The target was an ASCH domain-containing protein from unclassified Candidatus Gracilibacteria, possibly just one domain of it: MRTYLLNVQEPYKTFILNGEKTFEGRLNKGKFAEMKVGDFLKLENTREKFEIISKNIFANFSKMMENLGFEKVIPDAESIDDAVNNVYYKFYSPEDEKKFGVVAIEIKKI

The starting nanobody, numbered sequentially along its chain, was: QVQLVESGGGLVQPGGSLRLSCAASGFTLSTYLSSWVRQAPGEGFEWVSSIFKGRTRIDGDSAKGRFTTSRDDAKNTLYLQMSNLQPEDTGVYYCATYRRRASGGYYESWGQGTQVTVSS

The predicted pose of the binder on its target:
Amino acid sequence: MRTYLLNVQEPYKTFILNGEKTFEGRLNKGKFAEMKVGDFLKLENTREKFEIISKNIFANFSKMMENLGFEKVIPDAESIDDAVNNVYYKFYSPEDEKKFGVVAIEIKKI
Amino acid sequence: QVQLVESGGGLVQPGGSLRLSCAASGFTLSTYLSSWVRQAPGEGFEWVSSIFKGRTRIDGDSAKGRFTTSRDDAKNTLYLQMSNLQPEDTGVYYCATYRRRASGGYYESWGQGTQVTVSS
């Protein structure tokens, strides 16, 4: 069992803390490709700890949110297109999305 | 001019109650994700409660049925009602708000904080 330290930008850190956001979506590479069900997450500058309770891989962010419901991933988005274009593509290129795919990590506060 | 002003803190004995207020001016609170956050001396920030789209959420570990949060839209004010206070609740309590920009990103606003001290 490993514990990973994550830096999540506001307001999504607060959405995780308050239970509105139960899935974290990232490119399927690096530590996110290594994470496993039963591992833990801590958020920077908080005391709370979370358990990874599911992990699913998708071809892209759009498919991820179609399957999970975008409200559980990006709670303040107006639509999947809004979340992809105005949240995810600020951090990730479409080329990297295609190259690596996307991982969705479901978390539960412990 | 956008402003958040917390009030209602003070010194109380264990088991006491306080009601914190966060008065907003220059913007409409109800359009924001609004939160109470606290910081004990020498520690990081701890999320306490939030209101989003009319839903209230409270940290179950720290609140354990002792805290409630609400918003009075007519007064543009966020509240935190705290009861059965204990020494571990000591800290500075802030309200923090977030609202999406049309062009992406967020407007973020914090108050200056109000001190809550629980000691015998």

Every structure here was computed, and every binding outcome was judged from those models rather than measured.

The first variant changed the binder's arginine 100 to threonine and tyrosine 106 to isoleucine, both in CDR3. There was reason to expect much weaker binding. Arg100 had lain against the target's Asp76, hydrogen-bonded to its backbone and formed a salt bridge with Asp82. Tyr106 had rested against the target's Pro11, Tyr12 and Asp76, hydrogen-bonding to the last two. The shorter replacements offered neither the charge nor the ring, and the complex could not be modelled reliably. The starting sequence remained the working design.

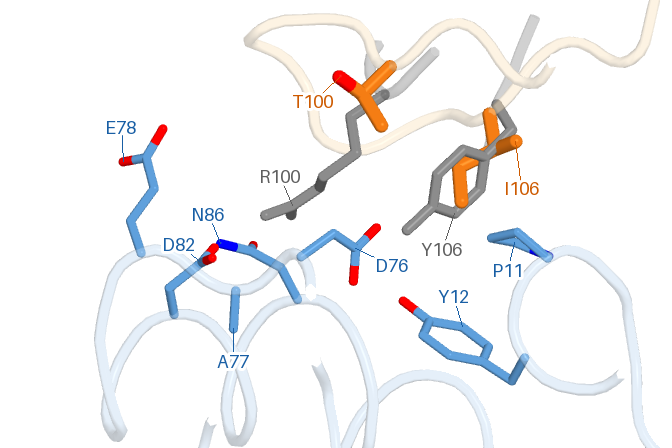
Arginine 100 to threonine and tyrosine 106 to isoleucine, laid onto the earlier pose near the target's Tyr12, Asp76 and Asp82, with old side chains gray, new ones orange and target residues blue. Here and below, any dashes link polar atoms that lie close in one sampled model; a bond that most other predictions lack is treated as absent in the text.

Serine 50 to valine in CDR2, together with arginine 100 to isoleucine, gave a far weaker predicted binder. Ser50 had hydrogen-bonded to the target's Asn18, which a valine side chain cannot do, and isoleucine had no charge to offer Asp82. No convincing binding mode emerged, and either swap could have been responsible.

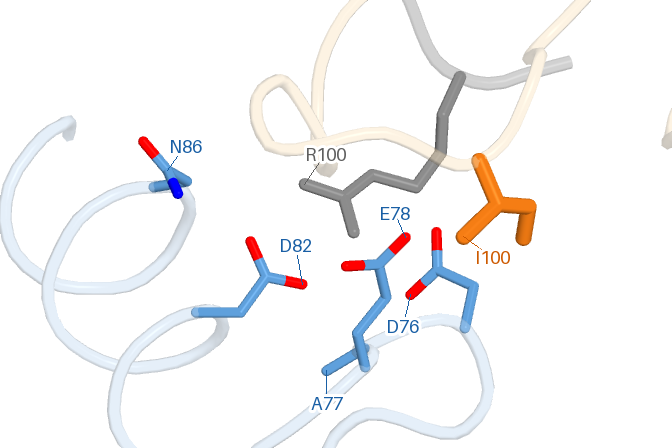
Arginine 100 to isoleucine, with the target's Asp76, Glu78 and Asp82.

Against the working design, the serine 50 to arginine variant was probably much the weaker binder. Its placement on the target became uncertain. Arginine can donate hydrogen bonds too, but it is far longer than serine, so I suspected there was too little room for it against the target helix carrying Asn18.

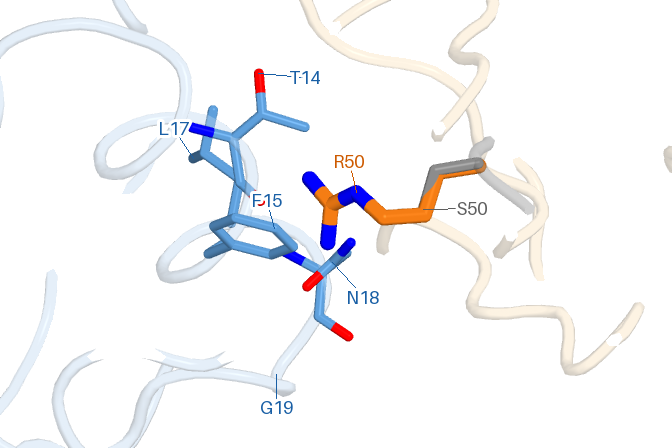
Serine 50 to arginine, laid onto the earlier pose beside the target's Thr14, Phe15 and Asn18.

In the models, phenylalanine 52 to isoleucine with tyrosine 98 to phenylalanine bound far less favorably. Phe52, in CDR2, had nestled among the target's Phe15, Glu20, Pro75 and Asp76, while Tyr98, in CDR3, had leaned on Glu10 and Pro11. The variant had no dependable pose. Isoleucine kept the hydrophobicity without the flat ring, and phenylalanine lacked only a hydroxyl, but their effects could not be separated.

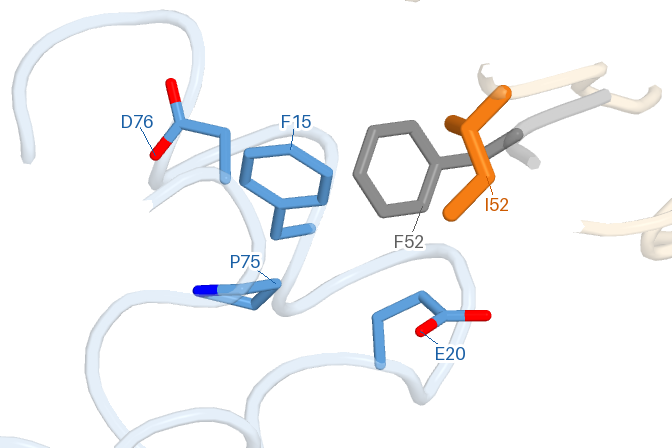
Phenylalanine 52 to isoleucine, with the target's Phe15, Glu20, Pro75 and Asp76.

Phenylalanine 52 to tryptophan, combined with arginine 55 to histidine in the same loop, seemed highly unfavorable to predicted binding. The models again failed to settle on a complex. The larger ring may have fitted poorly between the target's Phe15 and Pro75, while histidine, short and mostly neutral, was an unlikely substitute for Arg55 in its salt bridge with the target's Glu20.

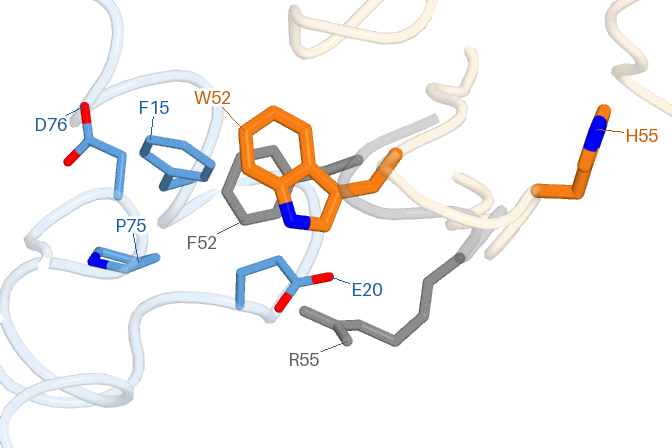
Phenylalanine 52 to tryptophan and arginine 55 to histidine, laid onto the earlier pose near the target's Phe15, Glu20 and Pro75.

What arginine 100 to glutamine did, basically, was cut predicted binding sharply. The binder still found a pose, and its Leu33 gained contact with the target's Pro11, but Gln100 only grazed Asp76 and Asp82. The salt bridge and the backbone hydrogen bond were both gone. Since this swap came alone, it suggested that polarity was not enough, and that this acidic patch needed arginine's reach and charge.

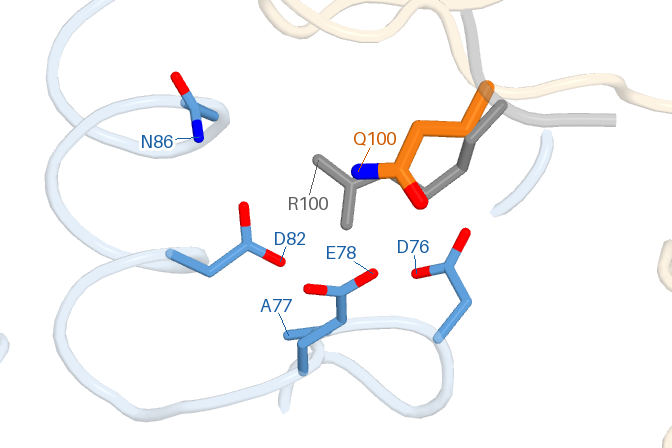
Arginine 100 to glutamine, with the target's Asp76 and Asp82.

With leucine 33 to tryptophan in CDR1 and arginine 57 to tyrosine in CDR2, there was reason to expect far weaker binding. Leu33 had sat against the target's Thr14 and Phe15. Arg57 had run alongside the target's Asn18, hydrogen-bonded to its backbone and paired with Glu20. Added bulk at one site or lost charge at the other could have explained why no trustworthy pose was found.

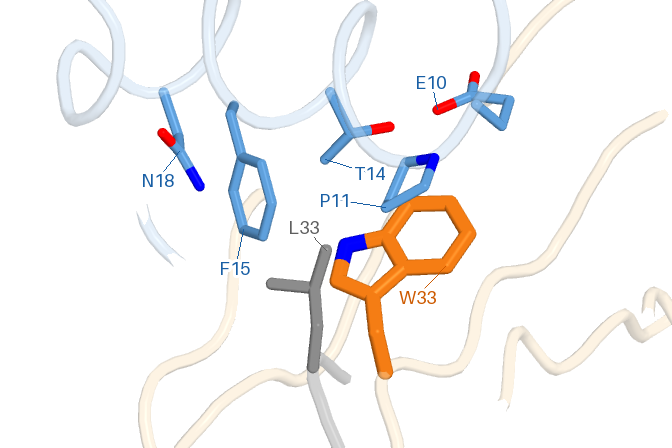
Leucine 33 to tryptophan, with the target's Pro11, Thr14 and Phe15.

The binder with serine 50 to glycine and phenylalanine 52 to lysine was a weaker predicted hit than the working design. Gly50 gave up the hydrogen bond to the target's Asn18, and Lys52 kept only the contact with Glu20, whose negative charge may have helped accommodate it. The whole binder shifted: Arg55 lost its salt bridge, and Arg57 let go of Asn18. New contacts from the binder's Leu33 to the target's Pro11, and from its Glu46 to the target's Arg47, evidently did not compensate.

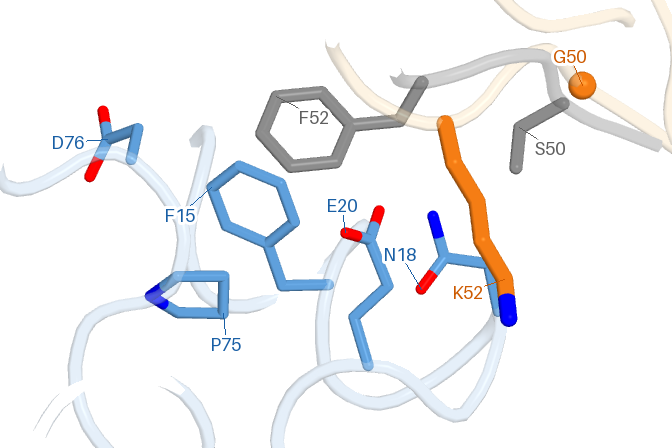
Serine 50 to glycine and phenylalanine 52 to lysine, with the target's Phe15, Asn18 and Glu20.

Next came phenylalanine 52 to valine with tyrosine 106 to arginine, probably a much weaker binder. Arginine might have seemed a natural partner for the target's Asp76, but Tyr106 had also laid a ring against Pro11 and Tyr12. With the ring at position 52 removed as well, the variant could not be placed with any certainty.

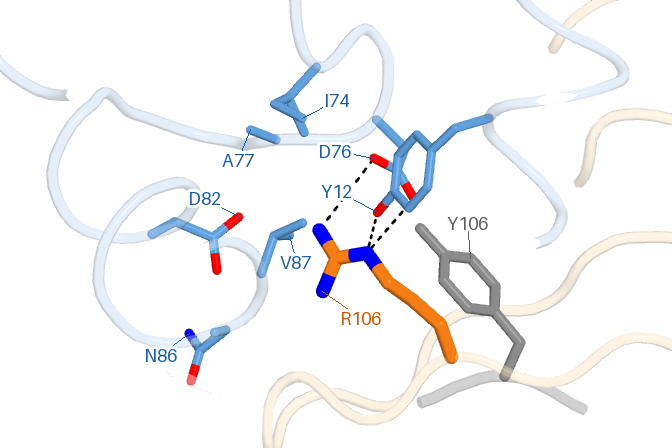
Tyrosine 106 to arginine, with the target's Tyr12, Asp76 and Asp82.

In the modelled complex, leucine 33 to asparagine bound far less favorably, and no reliable arrangement remained. Asparagine is close to leucine in size, so the likely problem was polarity. An amide is costly to strip of water and a poor partner for the target's Phe15 ring and Thr14 methyl group.

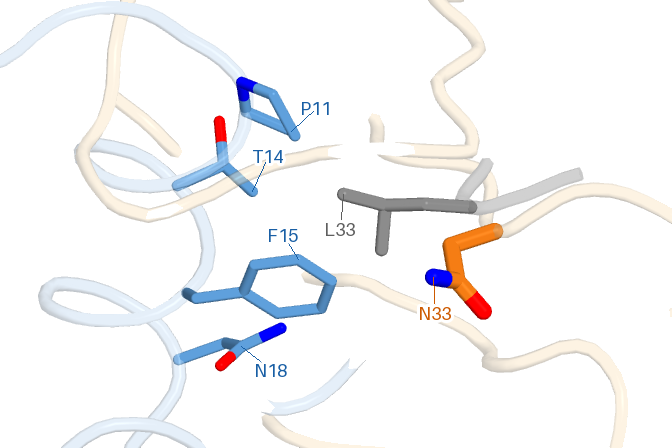
Leucine 33 to asparagine, laid onto the earlier pose beside the target's Thr14 and Phe15.

Phenylalanine 52 to leucine, along with glycine 104 to leucine in CDR3, appeared very unfavorable to predicted binding. The pose was left in doubt. Leu52 may have covered the target's Phe15 and Pro75 less well than a ring did. Gly104 had only brushed the target's Lys90, but giving it a side chain could also have restricted the loop's backbone.

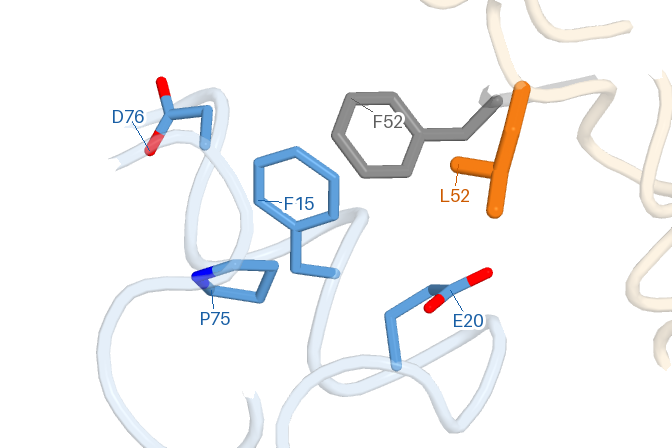
Phenylalanine 52 to leucine, laid onto the earlier pose among the target's Phe15, Glu20, Pro75 and Asp76.

Changing both leucine 33 to tryptophan and tyrosine 98 to tryptophan greatly reduced predicted binding. The original residues had met neighboring parts of the target, from Glu10 to Phe15. Two larger rings may have crowded that stretch, though without a credible pose neither could be singled out.

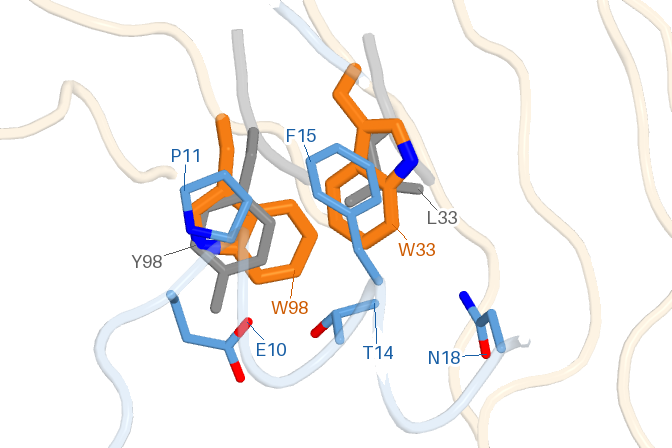
Leucine 33 to tryptophan and tyrosine 98 to tryptophan, with the target's Glu10, Pro11, Thr14 and Phe15.

Arginine 100 to tyrosine was expected to make binding much weaker. Tyrosine is long and can donate a hydrogen bond, but it could not replace the salt bridge to the target's Asp82, and no well-defined complex emerged. As with glutamine, the missing positive charge was the simplest explanation. The working design was still the starting sequence.

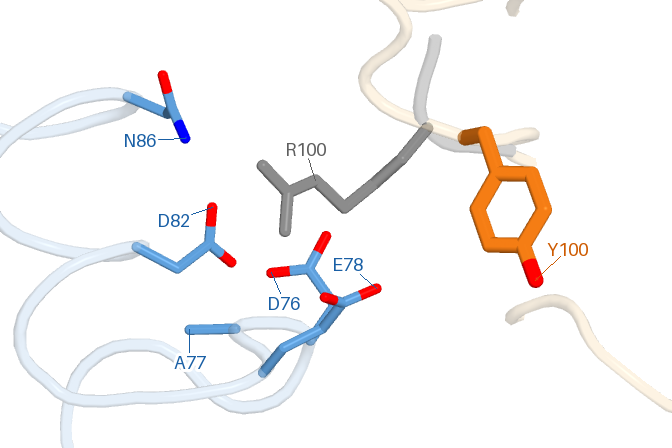
Arginine 100 to tyrosine, with the target's Asp76, Glu78 and Asp82.

Alanine 102 to proline with glycine 105 to arginine, both in CDR3, gave a stronger predicted hit. Neither original residue had held a lasting contact with the target, nor did Arg105, and Pro102 merely skimmed Asp82 and Asn86. The binder's Arg100 traded its backbone hydrogen bond to the target's Asp76 for a salt bridge with it, while Tyr106 lost its hydrogen bond to Tyr12. Proline may have stiffened the loop, or the added charge may have suited the acidic surface nearby. Both swaps entered the working design.

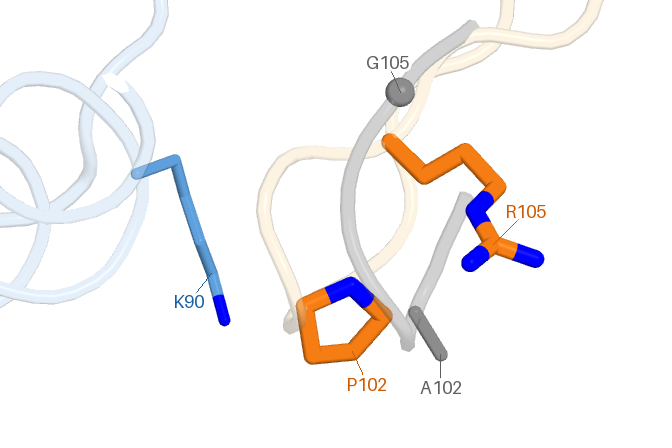
Alanine 102 to proline and glycine 105 to arginine, with the target's Lys90.

Versus this new working design, the tyrosine 107 to serine variant was probably a far weaker binder. Neither side chain consistently reached the target, yet the binder's Arg57 lost its salt bridge with Glu20 and ended up near the target's like-charged Lys109. The binder's Trp47 also picked up contact with the target's Thr14. I inferred that Tyr107 helped support CDR3, and with it the way the binder sat.

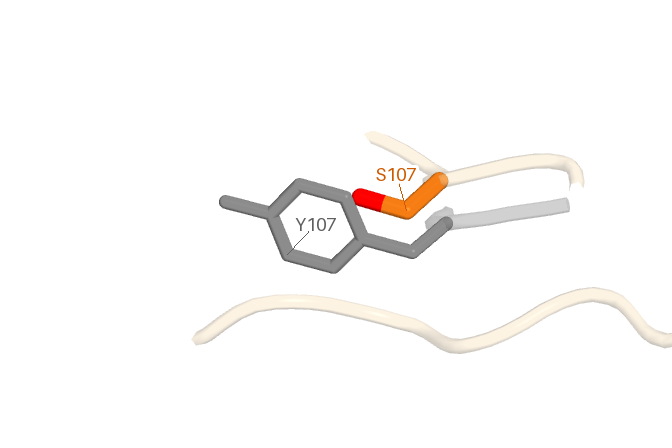
Tyrosine 107 to serine, with no target residue close enough to be drawn.

In the models, serine 34 to alanine in CDR1 with isoleucine 58 to threonine in CDR2 bound more favorably than the working design. Neither position engaged the target before or after, so the contacts did not explain the gain. Each lay next to a contacting binder residue, Leu33 or Arg57, and might have helped position it. Both swaps were kept.

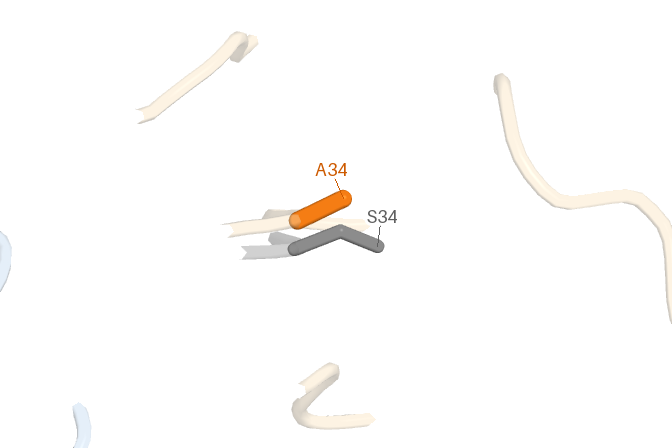
Serine 34 to alanine, with no target residue near enough to show.

Threonine 56 to proline, placed in that design, seemed favorable to predicted binding. This CDR2 position made no regular target contact with either residue, but it lay between the binder's Arg55 and Arg57, where proline may have steadied the loop. Over in CDR3, Ser103 gained a backbone hydrogen bond with the target's Lys90. Pro56 joined the working design.

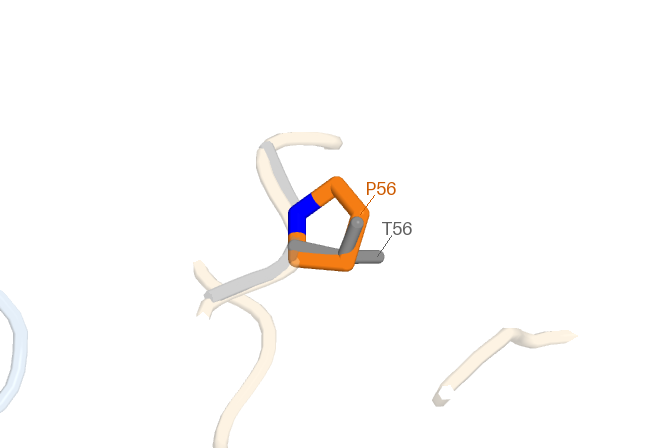
Threonine 56 to proline, with no target residue within drawing range.

What tyrosine 98 to phenylalanine and serine 103 to alanine did together was reduce predicted binding. Phe98 still lay against the target's Glu10 and Pro11, whereas Ala103 lost the backbone hydrogen bond with Lys90 and only lightly met Asn86. That hinted at a shift in the loop, though the missing Tyr98 hydroxyl could also have mattered. Neither swap was retained.

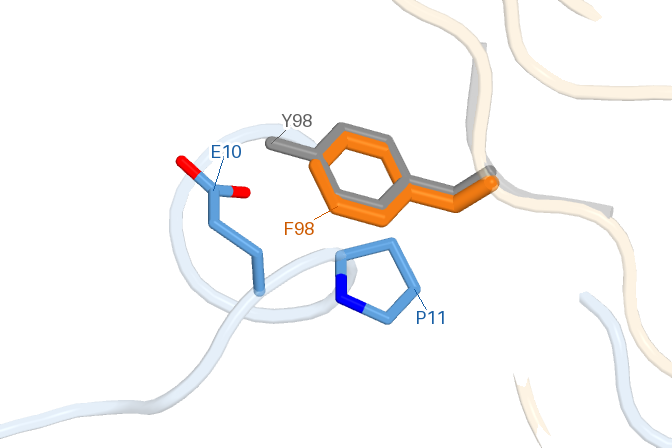
Tyrosine 98 to phenylalanine, with the target's Glu10 and Pro11.

For phenylalanine 52 to valine on its own, there was reason to expect much weaker binding. This swap was enough to leave the working design without a reliable pose. Valine was presumably too small to span the target's Phe15, Glu20, Pro75 and Asp76 as the ring had.

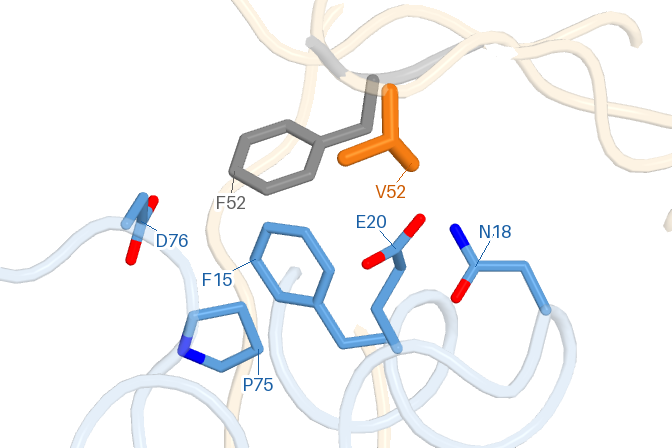
Phenylalanine 52 to valine, laid onto the earlier pose near the target's Phe15, Glu20, Pro75 and Asp76.

The best design therefore carried Ala34, Pro56, Thr58, Pro102 and Arg105. Its interface was modelled with confidence, and it was predicted to bind far better than the start. Its sequence was: QVQLVESGGGLVQPGGSLRLSCAASGFTLSTYLASWVRQAPGEGFEWVSSIFKGRPRTDGDSAKGRFTTSRDDAKNTLYLQMSNLQPEDTGVYYCATYRRRPSGRYYESWGQGTQVTVSS

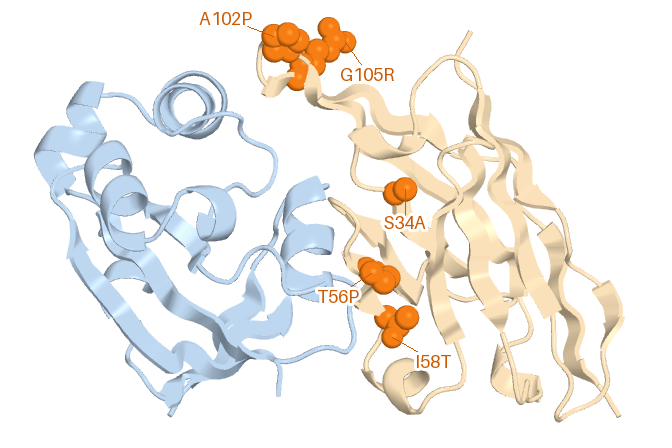
The final complex, with the target pale blue, the binder pale orange and side chains that differ from the start as orange spheres.

The predictions favored a binder that covered the target's helical stretch from Pro11 to Asn18 with closely fitted side chains: hydrophobic Leu33 against Thr14 and Phe15, small polar Ser50 at Asn18, and the Phe52 ring between Phe15 and Pro75. The binder's Trp47 lay against Leu17 and Asn18, Tyr98 against Glu10 and Pro11, and Tyr106 hydrogen-bonded to Tyr12 and Asp76 in the final model.

Around that center they favored complementary charges, with the binder's Arg100 at the target's Asp76 and Asp82, and Arg55 and Arg57 at Glu20. The binder's Glu46, Asp59 and Asp61 paired with the target's Arg47, though these were never varied.

The models argued against a neutral residue at binder position 100, a polar one at 33, a bulky one at 50, or shrinking Phe52 or the supporting Tyr107. The predicted gains came from leaving the main contacts in place and changing the loop residues beside them, including prolines in CDR2 and CDR3, with Pro102 and Ser103 finally making backbone hydrogen bonds with the target's Asn86 and Lys90.